# Mutating a helical minibinder against a DNA repair methyltransferase

The starting design was an 80-residue minibinder that laid two helices against methylated-DNA--[protein]-cysteine S-methyltransferase from Alphaproteobacteria. None of these binders was made or assayed; all structures and binding effects are computed predictions.

Target sequence: MKKLNGTKFQISVWKEIKKIPRGQTKTYKDIAVALKKPKSSRAVANACGKNPLLIEIPCHRVIRSDGKLGGYSGKGGMKQKRKLLKEEGAL

Starting binder sequence: MSLEEVRAYRRRIQAMLDAANRMVDREFAEIRRRLKEAGLLGEEEAEELQKLKNAITEMLEEAYMADQELFDKLEKRLAQ

Modelled complex:
Amino acid sequence: MKKLNGTKFQISVWKEIKKIPRGQTKTYKDIAVALKKPKSSRAVANACGKNPLLIEIPCHRVIRSDGKLGGYSGKGGMKQKRKLLKEEGAL
Amino acid sequence: MSLEEVRAYRRRIQAMLDAANRMVDREFAEIRRRLKEAGLLGEEEAEELQKLKNAITEMLEEAYMADQELFDKLEKRLAQ
């Protein structure tokens, strides 16, 4: 992977998101726990929103613990996020 | 103080953090653009500007975690 510009925390979040296979989802809390920072789910959500590589880092696969989709920084917002998840079989 | 009141303050502080975070992104994008237009943004300067932005962003990351830690604890106490 070419150089990513971001904080150590942001980079760790993006690396965890990259591991999520097509057709699956994780929650912001799941990622926070995987980073051994269980009280960081809000910070994780913020880092997801700053994803610099929307194709390579599939931030659309990260959703809220309550089952709601959350935000999506890509063009089309939540509507596009829902569409991508449906196309992948994750919804 | 009620659980509802604590949750309301939690939302206010989170909104403040979100606004600050957006402001950092917006202001650094603007200054980067202006420096580049002025011919003042070489490779070294761009790296230094990114380091400054990262330092501020790290402070906000710590604030998000401290906010969550505090309010999770307060809400748990009031739910007992």

On the binder's first helix, Asp18 and Asp25 formed salt bridges with target Arg42 and Lys50, respectively, and Asn21 hydrogen-bonded to target Asn46 and Lys50. The second helix ran from target Asn5, Gly6, Thr7 and Phe9 to the stretch between target Lys37 and Asn46, which held binder Tyr64, Met65, Gln68 and Asp72.

Each step mutated the incumbent, the best binder so far, and was judged against it.

## Step 1: arginine 10 to aspartate

Binder Arg10, on the first helix, had no lasting contact with the target. With aspartate there, predicted binding was essentially unchanged, and the starting design remained the incumbent. Binder Asp10 and Asp67 gained salt bridges to target Arg42 while Asp18 lost its own, suggesting that the arginine had merely traded partners.

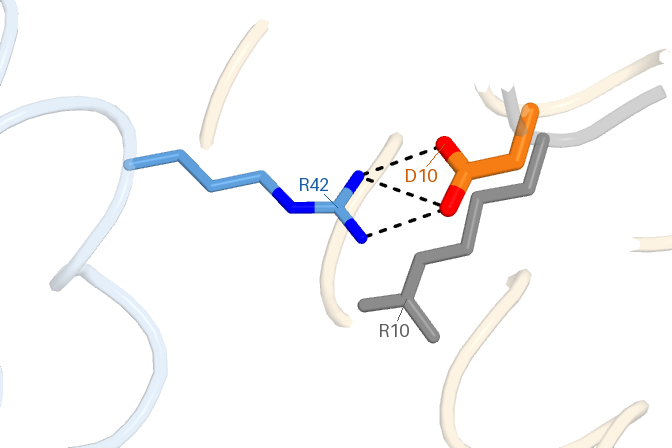
Arginine 10 to aspartate near target Arg42, with the old side chain gray, the new one orange and the target blue. Each close-up shows one of several predicted models, with close polar atoms joined by dashes; the text goes by what most predictions agree on, which may be fewer bonds.

## Step 2: glutamine 14 to glutamate and lysine 76 to glutamate

Binder Gln14, on the first helix, grazed target Arg42, while Lys76, on the second, had no steady partner. The double mutant was predicted to bind better and became the incumbent. Glu14 lay against target Arg42 in a salt bridge, Glu76 brushed target Lys39, and binder Glu69 settled against that lysine. Added negative charge probably suited this basic surface, though neither mutation was tried alone.

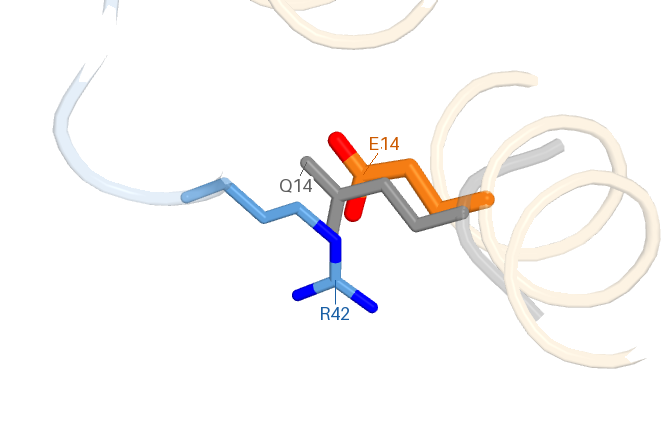
Glutamine 14 to glutamate beside target Arg42.

## Step 3: glutamine 68 to arginine

On the second helix, Gln68 rested on target Lys39 and hydrogen-bonded to target Ser41 and the backbone of Ser41 and Arg42. Arginine was expected to reduce affinity sharply and was dropped. It kept the Lys39 contact and the Ser41 side-chain bond but lost the backbone bonds. A target helix begins here, and its exposed backbone NH groups likely favored an acceptor, which arginine's side chain lacks.

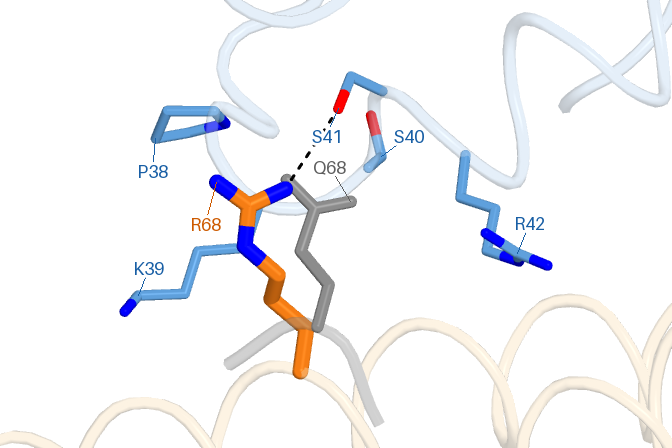
Glutamine 68 to arginine beside target Pro38 through Arg42.

## Step 4: aspartate 67 to proline

Binder Asp67 sat in the second helix without consistently touching the target. Proline was predicted to destabilize the complex greatly, so the incumbent stood. Pro67 also made no steady contact, but binder Met65 lost target Phe9 and Ala43, and Asn21 lost its bond to target Asn46. Proline cannot donate a helical hydrogen bond and probably distorted this part of the helix.

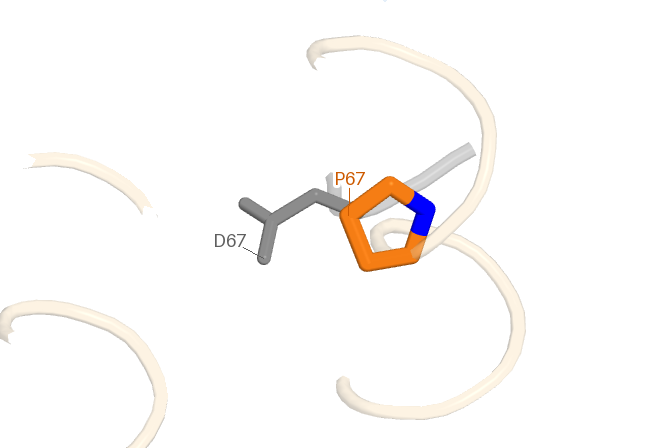
Aspartate 67 to proline, with no target residue close enough to show.

## Step 5: asparagine 54 to phenylalanine

Asn54, on the second helix, lay against target Gly6 and Thr7. Phenylalanine left predicted binding about the same and was not kept. The ring also reached target Asn5, but binder Gln50 lost that contact and Glu69 left target Lys39, so gains and losses may have cancelled.

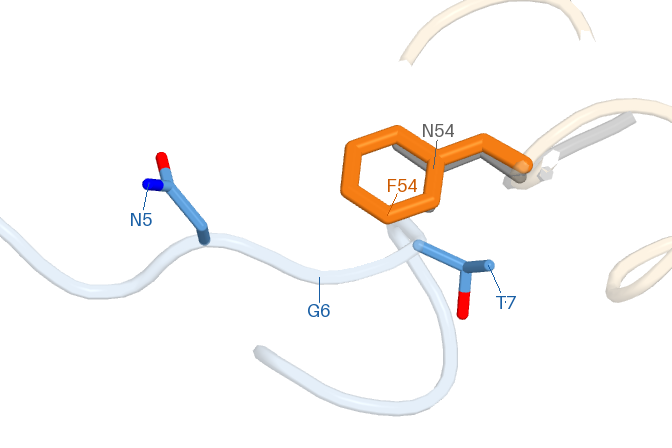
Asparagine 54 to phenylalanine with target Asn5, Gly6 and Thr7.

## Step 6: threonine 57 to tyrosine

One turn along, binder Thr57 touched target Thr7. The tyrosine variant was predicted to bind about equally well, and threonine stayed. Tyr57 spanned target Thr7 and Lys50, but the extra reach apparently added little.

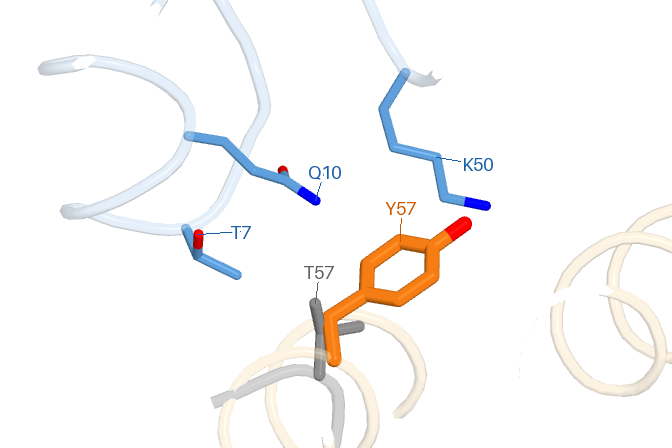
Threonine 57 to tyrosine with target Thr7, Gln10 and Lys50.

## Step 7: aspartate 25 to lysine

Asp25, on the first helix, formed a salt bridge with target Lys50. Predicted binding was reduced with lysine, which was discarded. Lys25 found no stable partner, and binder Gln50 slipped off target Asn5. Losing the charge pair was the likely cost.

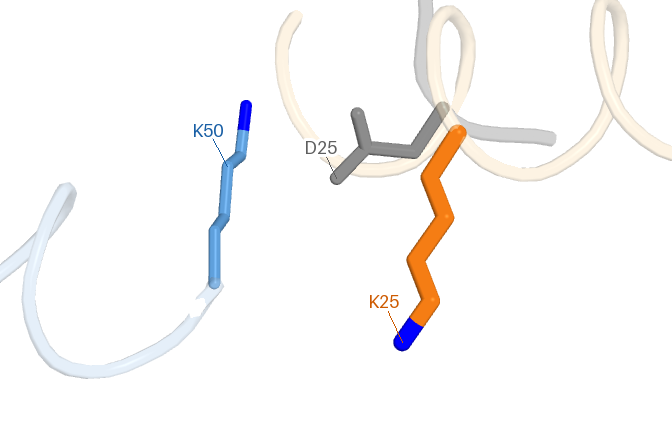
Aspartate 25 to lysine near target Lys50.

## Step 8: glutamate 48 to arginine and glutamine 68 to arginine

On the second helix, Glu48 had no regular target contact, whereas Gln68 engaged target Lys39, Ser41 and Arg42. Together the mutations were expected to reduce affinity greatly, and neither was kept. Arg48 found no partner, Arg68 again lacked the backbone bonds, and binder Met65 lost target Phe9 and Lys37. Arg68 alone had produced a large loss in step 3, so it could account for this one.

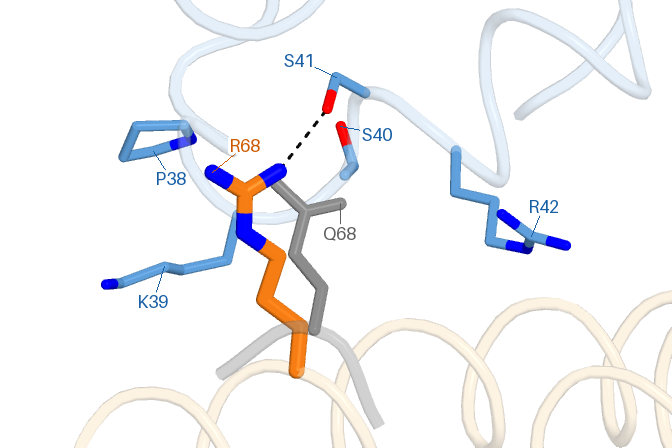
Glutamine 68 to arginine in the double mutant, beside target Pro38 through Arg42.

## Step 9: glutamine 68 to glutamate

Binder Gln68 still leaned on target Lys39 and bonded to target Ser41 and Arg42. Glutamate was predicted to stabilize the complex and joined the incumbent. Glu68 preserved the hydrogen bonds and extended its packing to target Ser40 and Ser41. A carboxylate accepts hydrogen bonds well and complements the partial positive charge at a helix's start, which would explain why glutamate outperformed glutamine and arginine fell far behind.

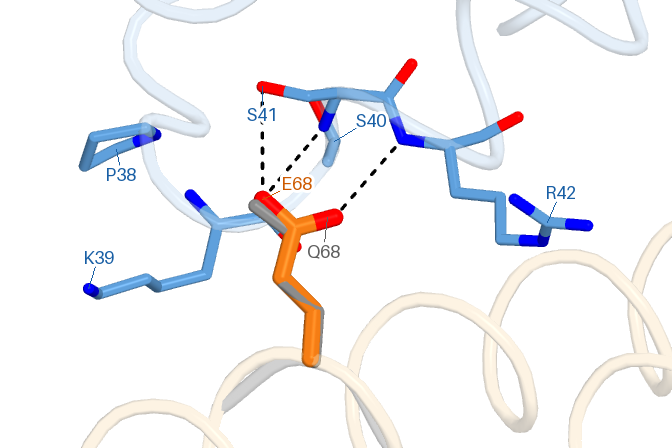
Glutamine 68 to glutamate beside target Pro38 through Arg42.

## Step 10: asparagine 21 to serine

From the first helix, Asn21 hydrogen-bonded to target Asn46 and Lys50. Predicted binding was improved with serine, which was carried forward. Ser21 held both partners and added a backbone hydrogen bond to target Lys50. The shorter side chain may have allowed a closer approach while still supplying a polar group.

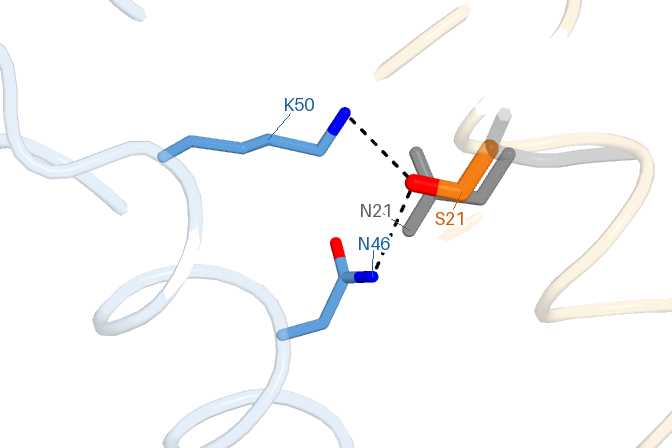
Asparagine 21 to serine with target Asn46 and Lys50.

## Step 11: tyrosine 9 to leucine

Binder Tyr9, early in the first helix, lay outside the interface. Leucine made no appreciable difference to expected affinity and was not adopted. It likewise stayed clear of the target, which probably explained the indifference.

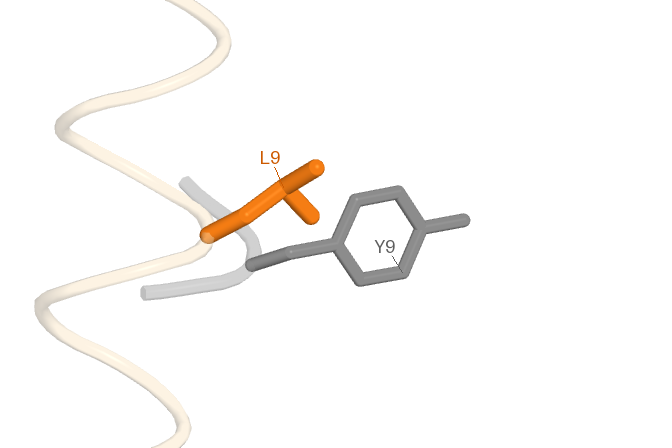
Tyrosine 9 to leucine, with no target residue near enough to draw.

## Step 12: aspartate 67 to serine

Binder Asp67 now lightly brushed target Arg42. With serine, predicted binding was much the same, and the incumbent stood. Ser67 had no persistent contact. The aspartate thus seemed dispensable, supporting the idea that proline had acted through the backbone in step 4.

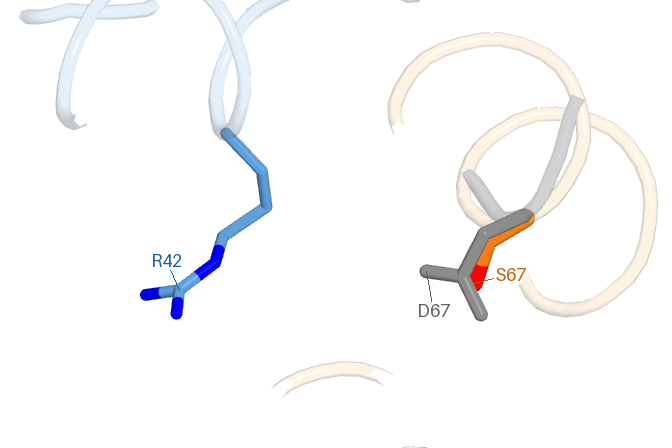
Aspartate 67 to serine near target Arg42.

## Step 13: tyrosine 64 to phenylalanine and methionine 65 to leucine

On the second helix, Tyr64 covered target Arg42, Ala43 and Asn46 and hydrogen-bonded to the last. Met65 nestled among target Phe9, Lys37, Ser40 and Ala43. The double mutant was predicted to bind far worse and was rejected.

Phe64 kept the packing but, lacking a hydroxyl, lost the bond. Leu65 touched only target Ser40, and binder Glu68 lost its side-chain bond to target Ser41. Branched leucine may have lacked methionine's reach, but its effect could not be separated from that of the missing hydroxyl.

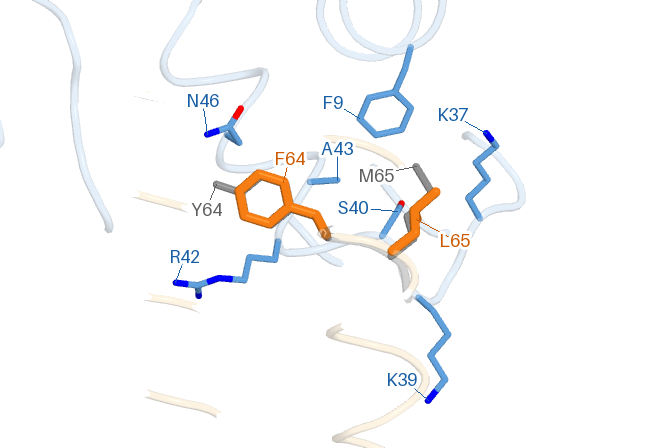
Tyrosine 64 to phenylalanine and methionine 65 to leucine, with target residues including Phe9, Lys37, Ser40, Arg42, Ala43 and Asn46.

## Step 14: glutamate 69 to glutamine

Glu69, on the second helix, rested against target Lys39. Expected affinity held roughly level with glutamine, and glutamate was retained. Gln69 made the same contact, which apparently did not depend on charge.

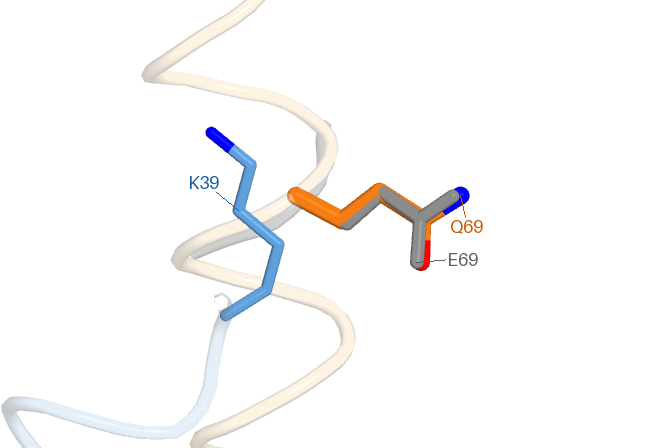
Glutamate 69 to glutamine beside target Lys39.

## Step 15: glutamine 50 to isoleucine

Binder Gln50 met target Asn5 at one end of the interface. Isoleucine was predicted neither to stabilize nor to destabilize the complex appreciably and was left out. Ile50 maintained the contact, while binder Asn54 lost a hydrogen bond to the backbone of target Gly6. This edge seemed tolerant of either polar or hydrophobic side chains.

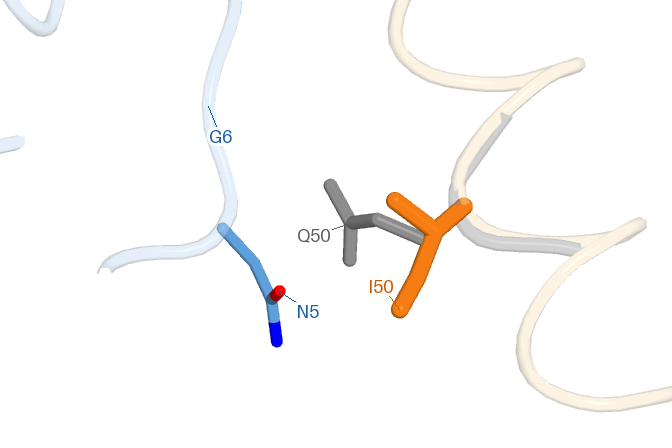
Glutamine 50 to isoleucine with target Asn5 and Gly6.

## Step 16: glutamate 14 to isoleucine and serine 21 to asparagine

Binder Glu14 paired with target Arg42, and Ser21 bonded to target Asn46 and Lys50. The combination was expected to reduce affinity and was set aside. Ile14 touched Arg42 without a salt bridge, and Asn21 bonded only to Lys50. Binder Asp18 lost its bridge to target Arg42, and Tyr64 its bond to target Asn46. Undoing step 10 probably contributed, while isoleucine's share remained unknown.

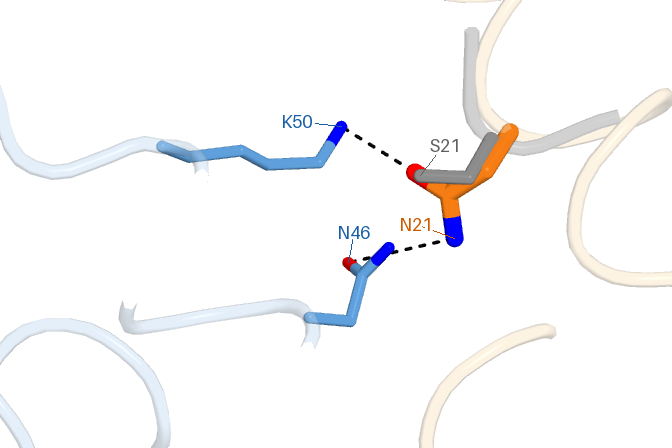
Serine 21 to asparagine with target Asn46 and Lys50.

## Step 17: serine 21 to alanine

This mutation removed only the hydroxyl from binder Ser21, the partner of target Asn46 and Lys50. The variant was predicted to bind worse, so serine stayed. Ala21 merely skimmed both residues, and binder Tyr64 lost its bond to Asn46. Small size alone was apparently insufficient without a hydrogen-bonding group.

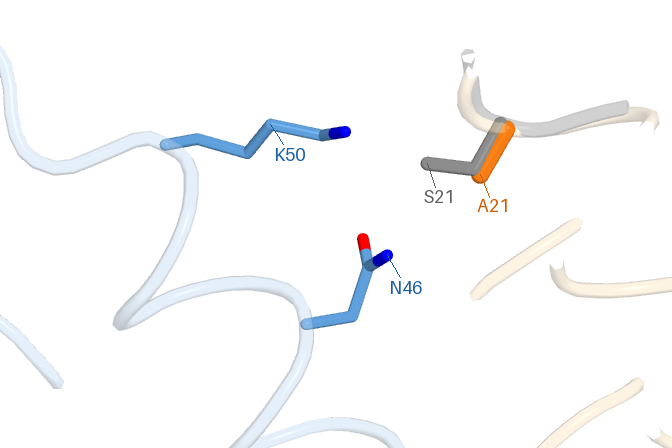
Serine 21 to alanine with target Asn46 and Lys50.

## Step 18: aspartate 25 to arginine

Binder Asp25 still held its salt bridge with target Lys50. Arginine was predicted to destabilize the complex and was not kept. Arg25 hydrogen-bonded to the backbone of target Gly49 but placed a positive charge near Lys50. Together with step 7, this suggested that the site favored a negative charge.

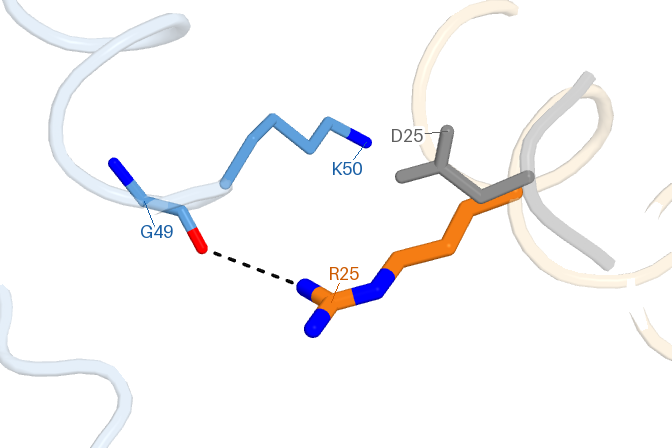
Aspartate 25 to arginine with target Gly49 and Lys50.

## Step 19: glutamate 61 to serine

Midway along the second helix, Glu61 hydrogen-bonded to target Thr7 and lay against it and target Phe9. Predicted binding was reduced with serine, leaving the incumbent in place. Ser61 scarcely reached target Phe9 and Ala43, and binder Asp18, Gln50 and Asn54 also lost interactions. Serine was probably too short to replace glutamate's bond and packing.

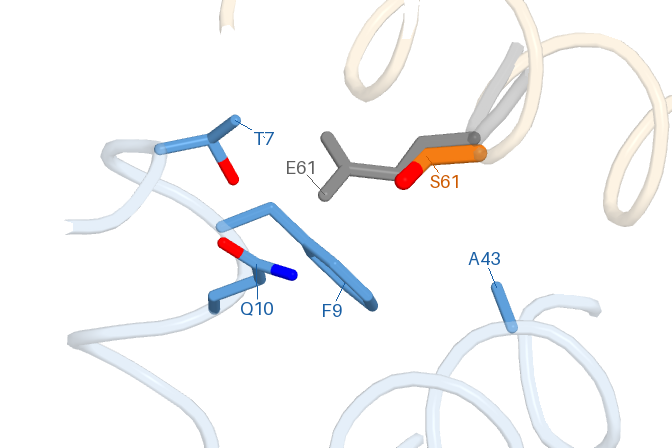
Glutamate 61 to serine with target Thr7, Phe9, Gln10 and Ala43.

## The final design

The best design was the incumbent from step 10, carrying glutamine 14 to glutamate, asparagine 21 to serine, glutamine 68 to glutamate and lysine 76 to glutamate. It was predicted to bind far better than the start, and its interface was modelled with confidence.

Final binder sequence: MSLEEVRAYRRRIEAMLDAASRMVDREFAEIRRRLKEAGLLGEEEAEELQKLKNAITEMLEEAYMADEELFDKLEERLAQ

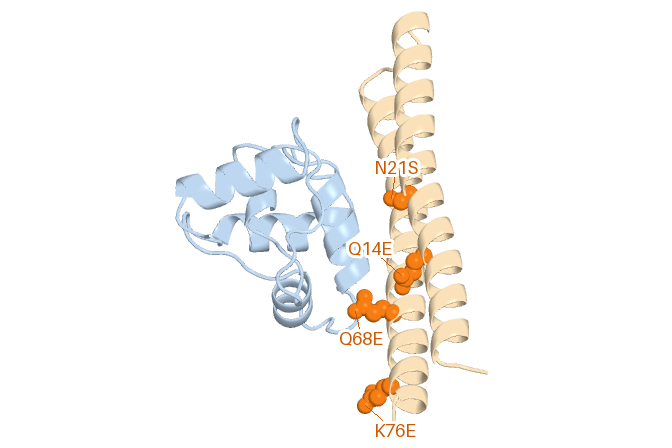
The final complex, with the target pale blue, the binder pale orange and the side chains that differ from the start as orange spheres.

## What this target wants from a binder

The predictions favored acidic side chains facing the target's basic ones: binder Glu14 and Asp18 at target Arg42, Asp25 at target Lys50, and Asp72 at target Lys39. They also favored a hydrogen-bond acceptor at binder position 68, with glutamate the best tried, and a small polar serine at position 21.

In the middle of the interface, the favored binder kept the long Glu61 against target Thr7 and Phe9, along with the hydroxyl-bearing ring of Tyr64 and the flexible, hydrophobic Met65, which were tested only as a pair. Hydrophobic or aromatic replacements at binder positions 50, 54 and 57 brought no predicted gain.

The predictions argued against positive charge at binder positions 25 and 68, proline at 67, alanine at 21, serine at 61, and replacing Tyr64 and Met65 together with phenylalanine and leucine.